A nanobody against an archaeal Lrp/AsnC family regulator

The target is an archaeal transcriptional regulator of the Lrp/AsnC family, possibly a single domain of it. The binding site spans a helix near its C-terminus and the neighbouring strands and loops. Every structure and binding effect described here is computed, and none is measured.

Target sequence: MARGFVLIDVEPGKEMEAFRGFKRVKGVVEATPLLGDIDFLLIVEAETANDIAKIVINHIRKVVGVVSTKTLVEDEFLKHFEDLI

Starting nanobody: QVQLQQSGGGLVQAGGSLRLSCAASGRTSSIMAVGWFRQAPGKEREFVGGIFLSDGTTTYADSVRGRFTISRDDAKATVYLQMNSLKPEDTAVYYCATLALETVGILRQLYLIWGQGTQVTVSS

Backbone model:
């Protein structure tokens, strides 16, 4: 089992629609709307890191309103604290 | 918000041990994760290890795996870095950092907070 963190920017005005879209993606265990430059933090679980990447590319990026994504798998997330904000 | 106070550190002979502490205060329930980093003179800061507070999952840099252990005491809102079998190359200023996700109205906000740093010196 692997865990990934996906930082997402969404087109202004599409936030609620995107939020509902994220909730429908299998593997997304939490979707958190954020204050600031990043619009959402998603927590994704899958069997492998490659499976997380597939979820991002094939499903999350296709949610209406998504402009960009940045994915950090669990150990990369901890290693790169200073780069997140 | 969260504040971090580091303690521990000092001078130790190679092969020895030290325990560093990272005590959190303020809105500590918002803390998602604690990371340990170190910076030797003239080098870039590097990751040492970290812990997710939701489930206690730990990760370590290869250079310290098997020698360093992260633990926590939730009652004291404190995370520890136990450093065993210390080597001269472990000499650095050690920093803890926390990533917190605080509720602000109907939204959440990510905060990155650094401890003040503590010197660890390992003599040969």
């Amino acid at each position: 089992m692997a865990r990934g963190f996906v930082l997402i920017d969404v087109e202004p005005g599409k936030e609620m629609e995107a939020f509902r879209g994220f909730k429908r993606v299998k593997g997304v265990v939490e979707a958190t709307p954020l204050l600031g430059d990043i619009d959402f933090l998603l927590i994704v679980e899958a069997e492998t890191a490659n499976d997380i990447a597939k979820i991002v590319i094939n499903h999350i990026r296709k949610v209406v309103g998504v402009v960009s994504t940045k994915t950090l798998v669990e150990d990369e997330f901890l290693k790169h604290f200073e780069d997140l904000i | 918000q969260v504040q971090l106070q580091q303690s521990g550190g000092g001078l130790v002979q190679a092969g020895g041990s030290l325990r560093l502490s990272c005590a959190a205060s303020g809105r500590t329930s918002s803390i998602m994760a604690v990371g340990w980093f170190r910076q030797a003179p003239g080098k870039e800061r590097e990751f040492v290890g970290g812990i997710f507070l939701s489930d206690g999952t730990t990760t370590y840099a290869d250079s310290v795996r098997g020698r360093f252990t992260i633990s926590r005491d939730d009652a004291k809102a404190t995370v520890y870095l136990q450093m065993n079998s210390l080597k001269p190359e472990d000499t650095a200023v050690y920093y803890c950092a926390t990533l917190a996700l605080e509720t602000v109205g109907i939204l959440r906000q990510l905060y990155l907070i650094w401890g003040q740093g503590t010197q660890v010196t390992v003599s040969s």

Numbering runs sequentially along each chain, not by an antibody scheme. Changes always refer to the binder. Each mutant is built on, and compared with, the best design so far, called the template.

1. Q: Is the L99F/L112P mutant predicted to be a weaker or stronger partner for the target? A: Far weaker, it appears. In the template, CDR3's Leu99 lies against target Phe77 and Phe81, and Leu112 against target Phe81 and Glu82. The mutant cannot be placed reliably. A larger ring may crowd the helix, or proline may distort the loop.

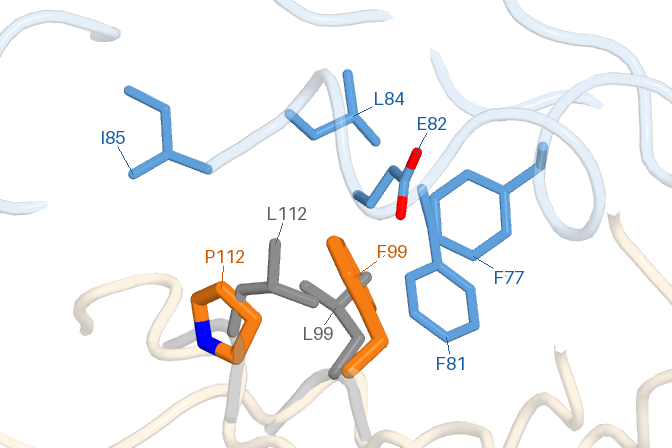
L99F/L112P near target Phe77, Phe81 and Glu82, with old side chains gray, new ones orange and target residues blue. In every panel, a dashed line is a polar contact in that particular model; some don't hold up in repeat predictions, and the text doesn't count them.

2. Q: Briefly: T59V/L112K and predicted binding? A: Essentially no effect. In CDR2, Val59 touches target Asp75 and Leu78 as threonine does, so the hydroxyl seems dispensable. Lys112 keeps leucine's contacts, reaches target Ile85 and hydrogen-bonds to the backbone of target Glu82 and Ile85. These additions bring no net gain, and the template stays.

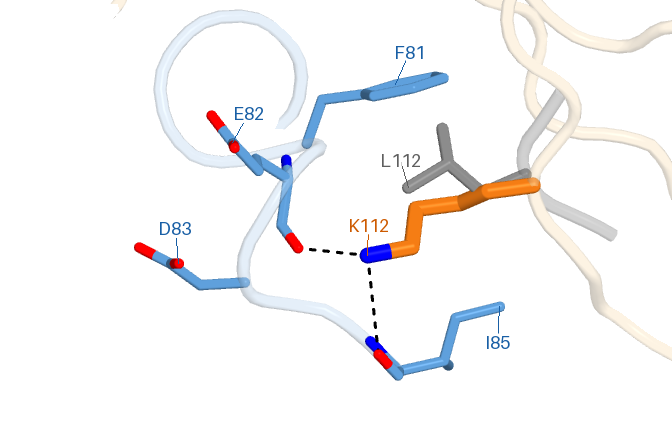
L112K beside target Phe81, Glu82 and Ile85.

3. Q: Is modelled binding gained or reduced with A33L/L99W? A: Greatly reduced. CDR1's Ala33 and CDR3's Leu99 both meet target Phe81 in the template, and no dependable complex emerges once both are enlarged. Overfilling the space around that ring is a plausible cause.

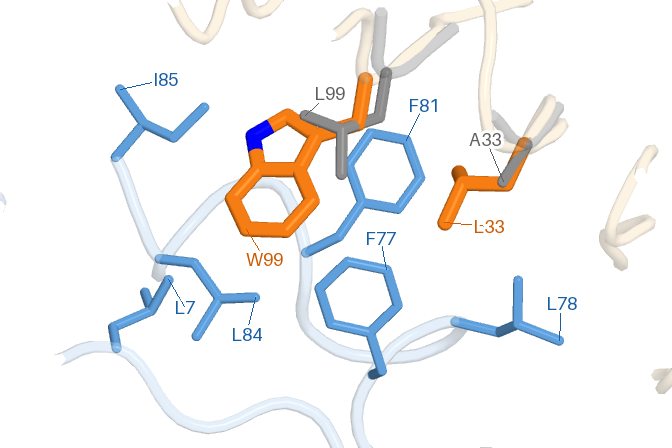
A33L/L99W near target Phe77, Leu78 and Phe81.

4. Q: Would G35V/L107V be expected to weaken or strengthen the binder's grip? A: Weaken it. Gly35 in CDR1 only grazes target Phe81, whereas valine contacts both it and target Leu78. In CDR3, Leu107 spans target Pro33, Leu34 and Leu35, but the shorter valine reaches only the last. Lost loop coverage may outweigh the new helix contact, or Val35 may itself fit poorly.

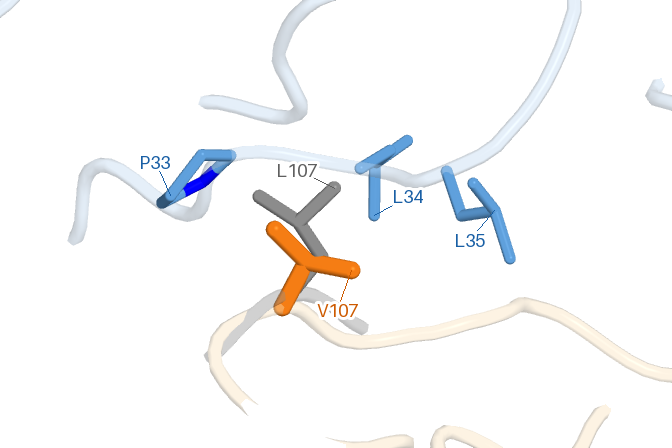
L107V beside target Pro33, Leu34 and Leu35.

5. Q: What is the expected affinity change for L53W/L101F? A: An increase, and this mutant becomes the template. Position 53 in CDR2 has no consistent target contact before or after. CDR3's Leu101 skims target Thr32, Leu34 and Leu41, and Phe101 makes no lasting contact in this model. The contacts do not explain the gain.

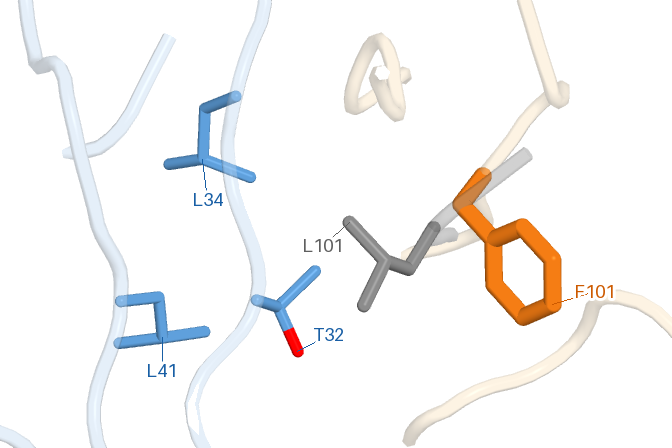
L101F near target Thr32, Leu34 and Leu41.

6. Q: Does D55G/L112Y make a weaker or stronger partner in the predictions? A: Apparently neither, so the template stays. Glycine removes the salt bridge from CDR2's Asp55 to target Arg3, though a new backbone hydrogen bond between binder Ser54 and that arginine may compensate. Tyr112 covers target Phe81, Glu82 and Ile85, just as leucine now does.

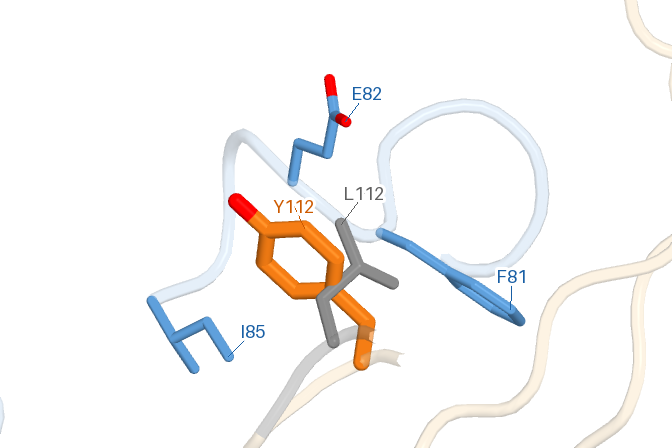
L112Y beside target Phe81, Glu82 and Ile85.

7. Q: Briefly: L99P/L112K and computed binding? A: Impairs it severely. Pro99 still touches target Phe77 and Phe81, while Lys112 loses leucine's contact with target Ile85 and hydrogen-bonds to the backbone of target Glu82. Binder Ala33, Phe52 and Leu107 each lose a hydrophobic contact. Since L112K is tolerated in mutant 2, proline is the likelier culprit, perhaps by reshaping the base of CDR3.

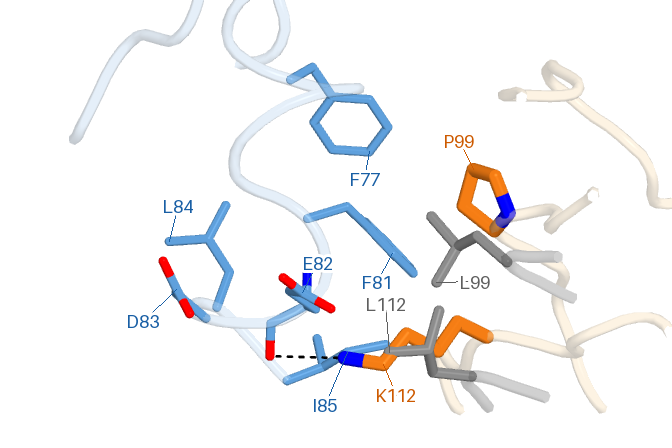
L99P/L112K near target Phe77, Phe81, Glu82 and Ile85.

8. Q: Is predicted binding gained or reduced with A33I/Q109F/L112W? A: Sharply reduced. In the template, Ala33 and Leu112 flank target Phe81, and CDR3's Gln109 rests on target Leu35. With all three enlarged, the binding position is uncertain. Crowding is possible, but no single change can be blamed.

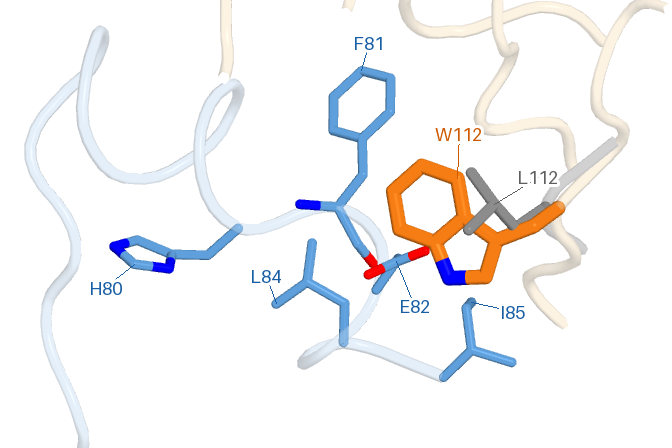
L112W near target Phe81, Glu82 and Ile85, with the mutant laid onto the template's pose.

9. Q: Should F52L/L99F loosen or tighten the modelled grip? A: Loosen it considerably. CDR2's Phe52 bridges target Arg3, Phe5, Glu74, Phe77 and Leu78, and leucine keeps all but Arg3. Phe99 retains leucine's partners and adds target Ile85, while binder Thr59 loses target Leu78. So much survives that the cause may be quality of fit, with a flat ring suiting 52 and leucine suiting 99.

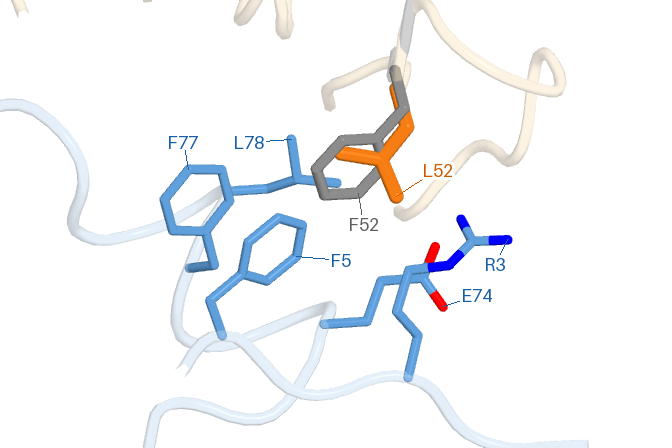
F52L among target Arg3, Phe5, Glu74, Phe77 and Leu78.

10. Q: What affinity change is expected for G50L/D55A? A: A large decrease, with no trustworthy placement on the target. Alanine cannot form Asp55's salt bridge to target Arg3, but mutant 6 tolerates that loss. Suspicion therefore falls on CDR2's position 50, where glycine just brushes target Leu78 and there may be no room for leucine.

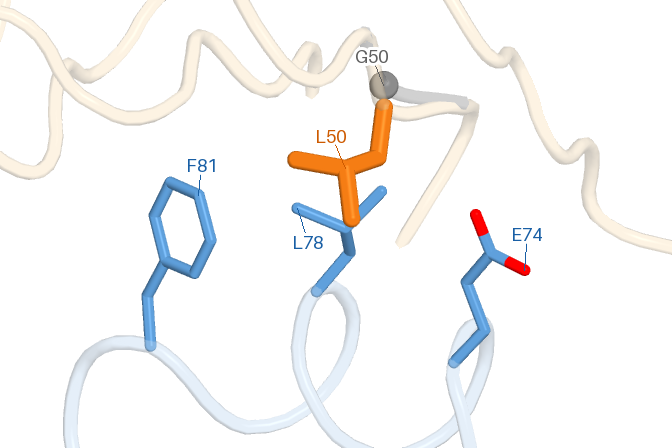
G50L near target Glu74, Leu78 and Phe81, with the mutant laid onto the template's pose.

11. Q: Is T57N/R108K a weaker or stronger predicted partner? A: Neither, it seems, and the template is kept. In CDR2, position 57 trades a hydrogen bond to target Arg3 for one to target Glu74. In CDR3, Lys108 loses arginine's salt bridge to target Glu30 but keeps the contact with target Thr32 and the backbone-to-backbone hydrogen bonds with target Pro33 and Leu35. The backbone may matter more here than the salt bridge.

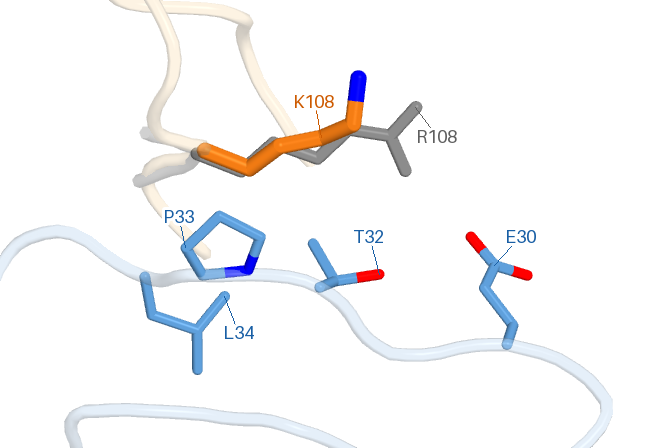
R108K beside target Glu30, Thr32 and Pro33.

12. Q: Briefly: A33V/A100G/Y111A and predicted binding? A: Improves it greatly, giving a new template. Where Ala33 meets only target Phe81, valine also reaches target Phe77 and Leu78. In CDR3, position 100 stays clear of the target and 111 only grazes target Ile85, before and after. Framework Phe37 gains target Glu82, though binder Leu107 and Arg108 lose contacts. Valine may fill a space too tight for the leucine or isoleucine of mutants 3 and 8, but the credit belongs to the three changes together.

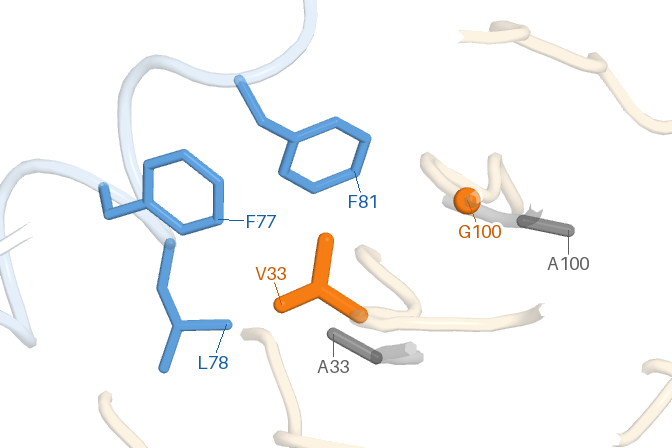
A33V/A100G near target Phe77, Leu78 and Phe81.

13. Q: Is computed binding gained or reduced with S54D/R108P? A: Gained, and both changes join the template. CDR2's Ser54 hardly reaches target Arg3, whereas aspartate forms a salt bridge with it, alongside binder Asp55. Pro108 keeps the backbone hydrogen bond with target Leu35 and may stiffen CDR3. Either change could be responsible, and the gain comes despite Asp55 now lying near the like-charged target Glu74.

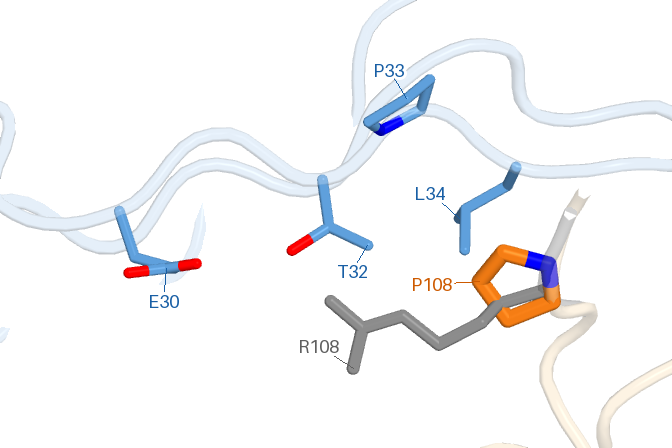
R108P beside target Glu30, Thr32, Pro33 and Leu34.

14. Q: Is T98P/F101L predicted to weaken or strengthen the grip? A: Weaken it markedly. In the current template, Phe101 rests on target Thr32, Leu34 and Leu41, while leucine only skims the first two. Pro98 loses threonine's faint contact with target Phe81, and binder Thr59, Leu110 and Trp114 each lose a contact. The smaller side chain may leave a gap, and proline may disturb the strand entering CDR3.

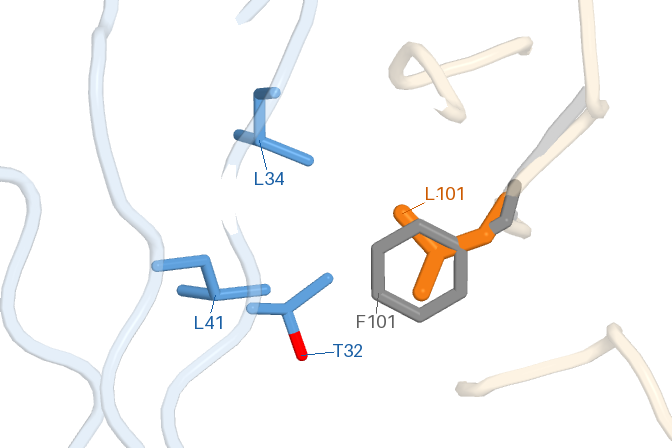
F101L beside target Thr32, Leu34 and Leu41.

15. Q: What is the expected affinity change for I51W/F52R/T57R? A: A steep decrease, and no convincing complex forms. Ile51 and Thr57 in CDR2 make only glancing contacts, both with target Leu78, but Phe52 covers a largely hydrophobic patch. Arginine there would probably bury a charge near target Arg3, although the other changes may also contribute.

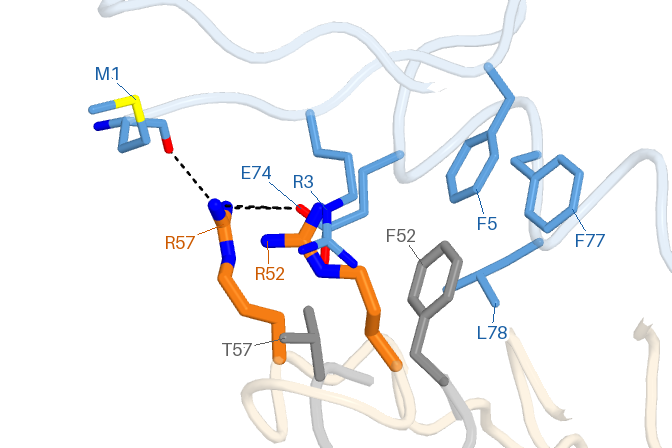
F52R/T57R near target Arg3, Phe5, Glu74, Phe77 and Leu78.

16. Q: Is G35D/D54S modelled as a weaker or stronger partner? A: Much weaker, it appears, with no reliable binding position. Serine gives up Asp54's salt bridge to target Arg3, yet earlier templates dock well with Ser54. The likelier problem is replacing Gly35 with a charged group beside the nonpolar ring of target Phe81.

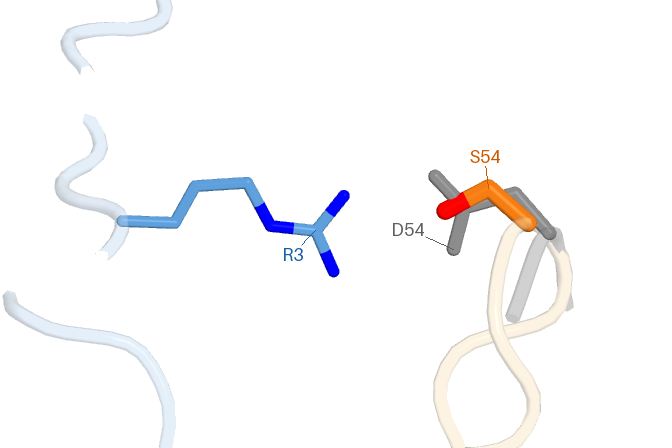
D54S near target Arg3, with the mutant laid onto the template's pose.

17. Q: Briefly: V34Y/D54R and expected binding? A: Impairs it. CDR1's position 34 only brushes target Phe81 with either side chain. Arg54 swaps aspartate's salt bridge to target Arg3 for one to target Glu30, and binder Phe52 loses target Glu74, Phe77 and Leu78. The new charge pair apparently cannot make up for that lost packing.

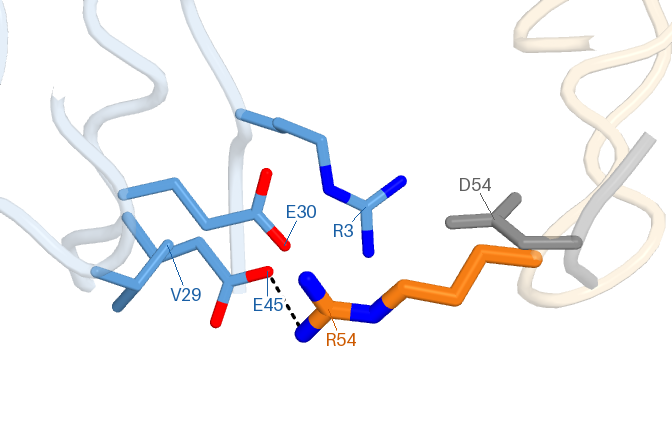
D54R near target Arg3 and Glu30.

18. Q: Is predicted binding gained or reduced with M32F/Q109R/A111F? A: Heavily reduced. CDR1's Met32 contacts target Leu41, whereas phenylalanine meets target Phe5 and Phe77 instead. Arg109 largely loses glutamine's contact with target Leu35, and Phe111 touches target Ile85 as lightly as alanine does. The added bulk seems to displace useful contacts, but the three effects cannot be separated.

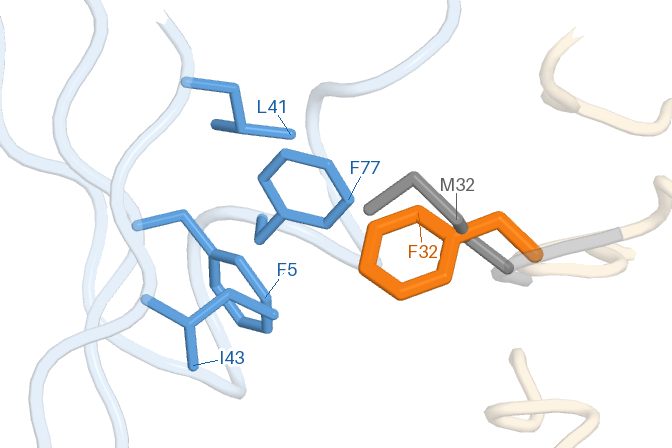
M32F among target Phe5, Leu41, Ile43 and Phe77.

19. Q: Would D55S/V104P/L110K weaken or strengthen the computed grip? A: Weaken it. Ser55 escapes the like charge of target Glu74 but loses the salt bridge to target Arg3. In CDR3, Pro104 gives up valine's contact with target Leu35. Lys110 leaves leucine's partners, target Leu34 and Ile85, to touch target Thr32 and pair its backbone with target Pro33 and Leu35. CDR3 appears to shift at the expense of hydrophobic contacts, including that of binder Leu99 with target Phe77.

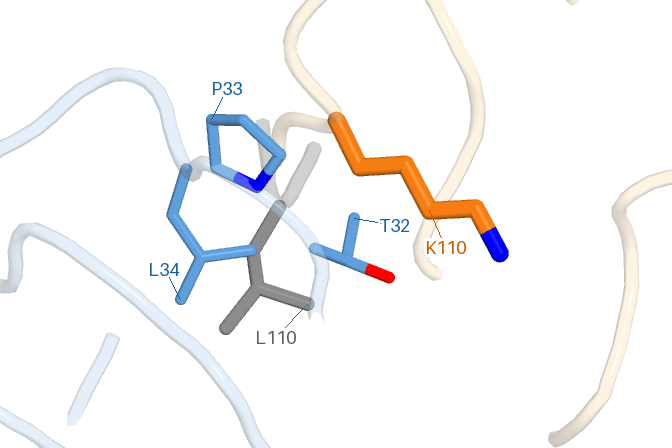
L110K near target Thr32, Pro33 and Leu34, with the template laid onto the mutant's pose.

The best design is mutant 13, which carries A33V/L53W/S54D/A100G/L101F/R108P/Y111A. It is predicted to bind far better than the start, with a confidently modelled interface.

Final nanobody: QVQLQQSGGGLVQAGGSLRLSCAASGRTSSIMVVGWFRQAPGKEREFVGGIFWDDGTTTYADSVRGRFTISRDDAKATVYLQMNSLKPEDTAVYYCATLGFETVGILPQLALIWGQGTQVTVSS

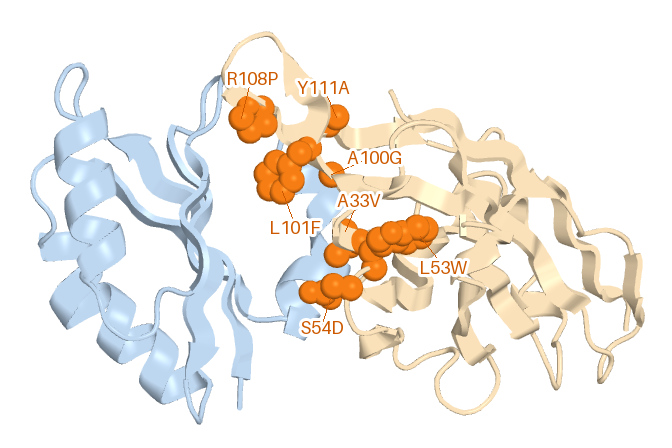
The whole final complex, with the target pale blue, the binder pale orange and side chains that differ from the start as orange spheres.

What does this target want from a binder? The predictions favor closely fitted hydrophobic side chains around target Phe77, Leu78 and Phe81: valine at binder position 33, phenylalanine at 52 and leucine at 99, with glycines at 35 and 50. Framework Phe37, Phe47 and Trp114 extend this surface, and framework Arg45 pairs with target Glu82. They also favor nonpolar cover for target Leu34, Leu35 and Leu41 from binder Met32, Phe101, Val104, Leu107 and Leu110, plus a backbone hydrogen bond from position 108, where proline serves. At the edge, they favor aspartate at binder 54 facing target Arg3. Binder positions 55, 57, 59 and 112 accept some substitutions.

The predictions disfavor extra bulk at binder 33, 35, 50 and 99, charge at 35 or 52, and proline at 98 or 99. Every mutant combines changes, so these preferences for single positions remain inferences.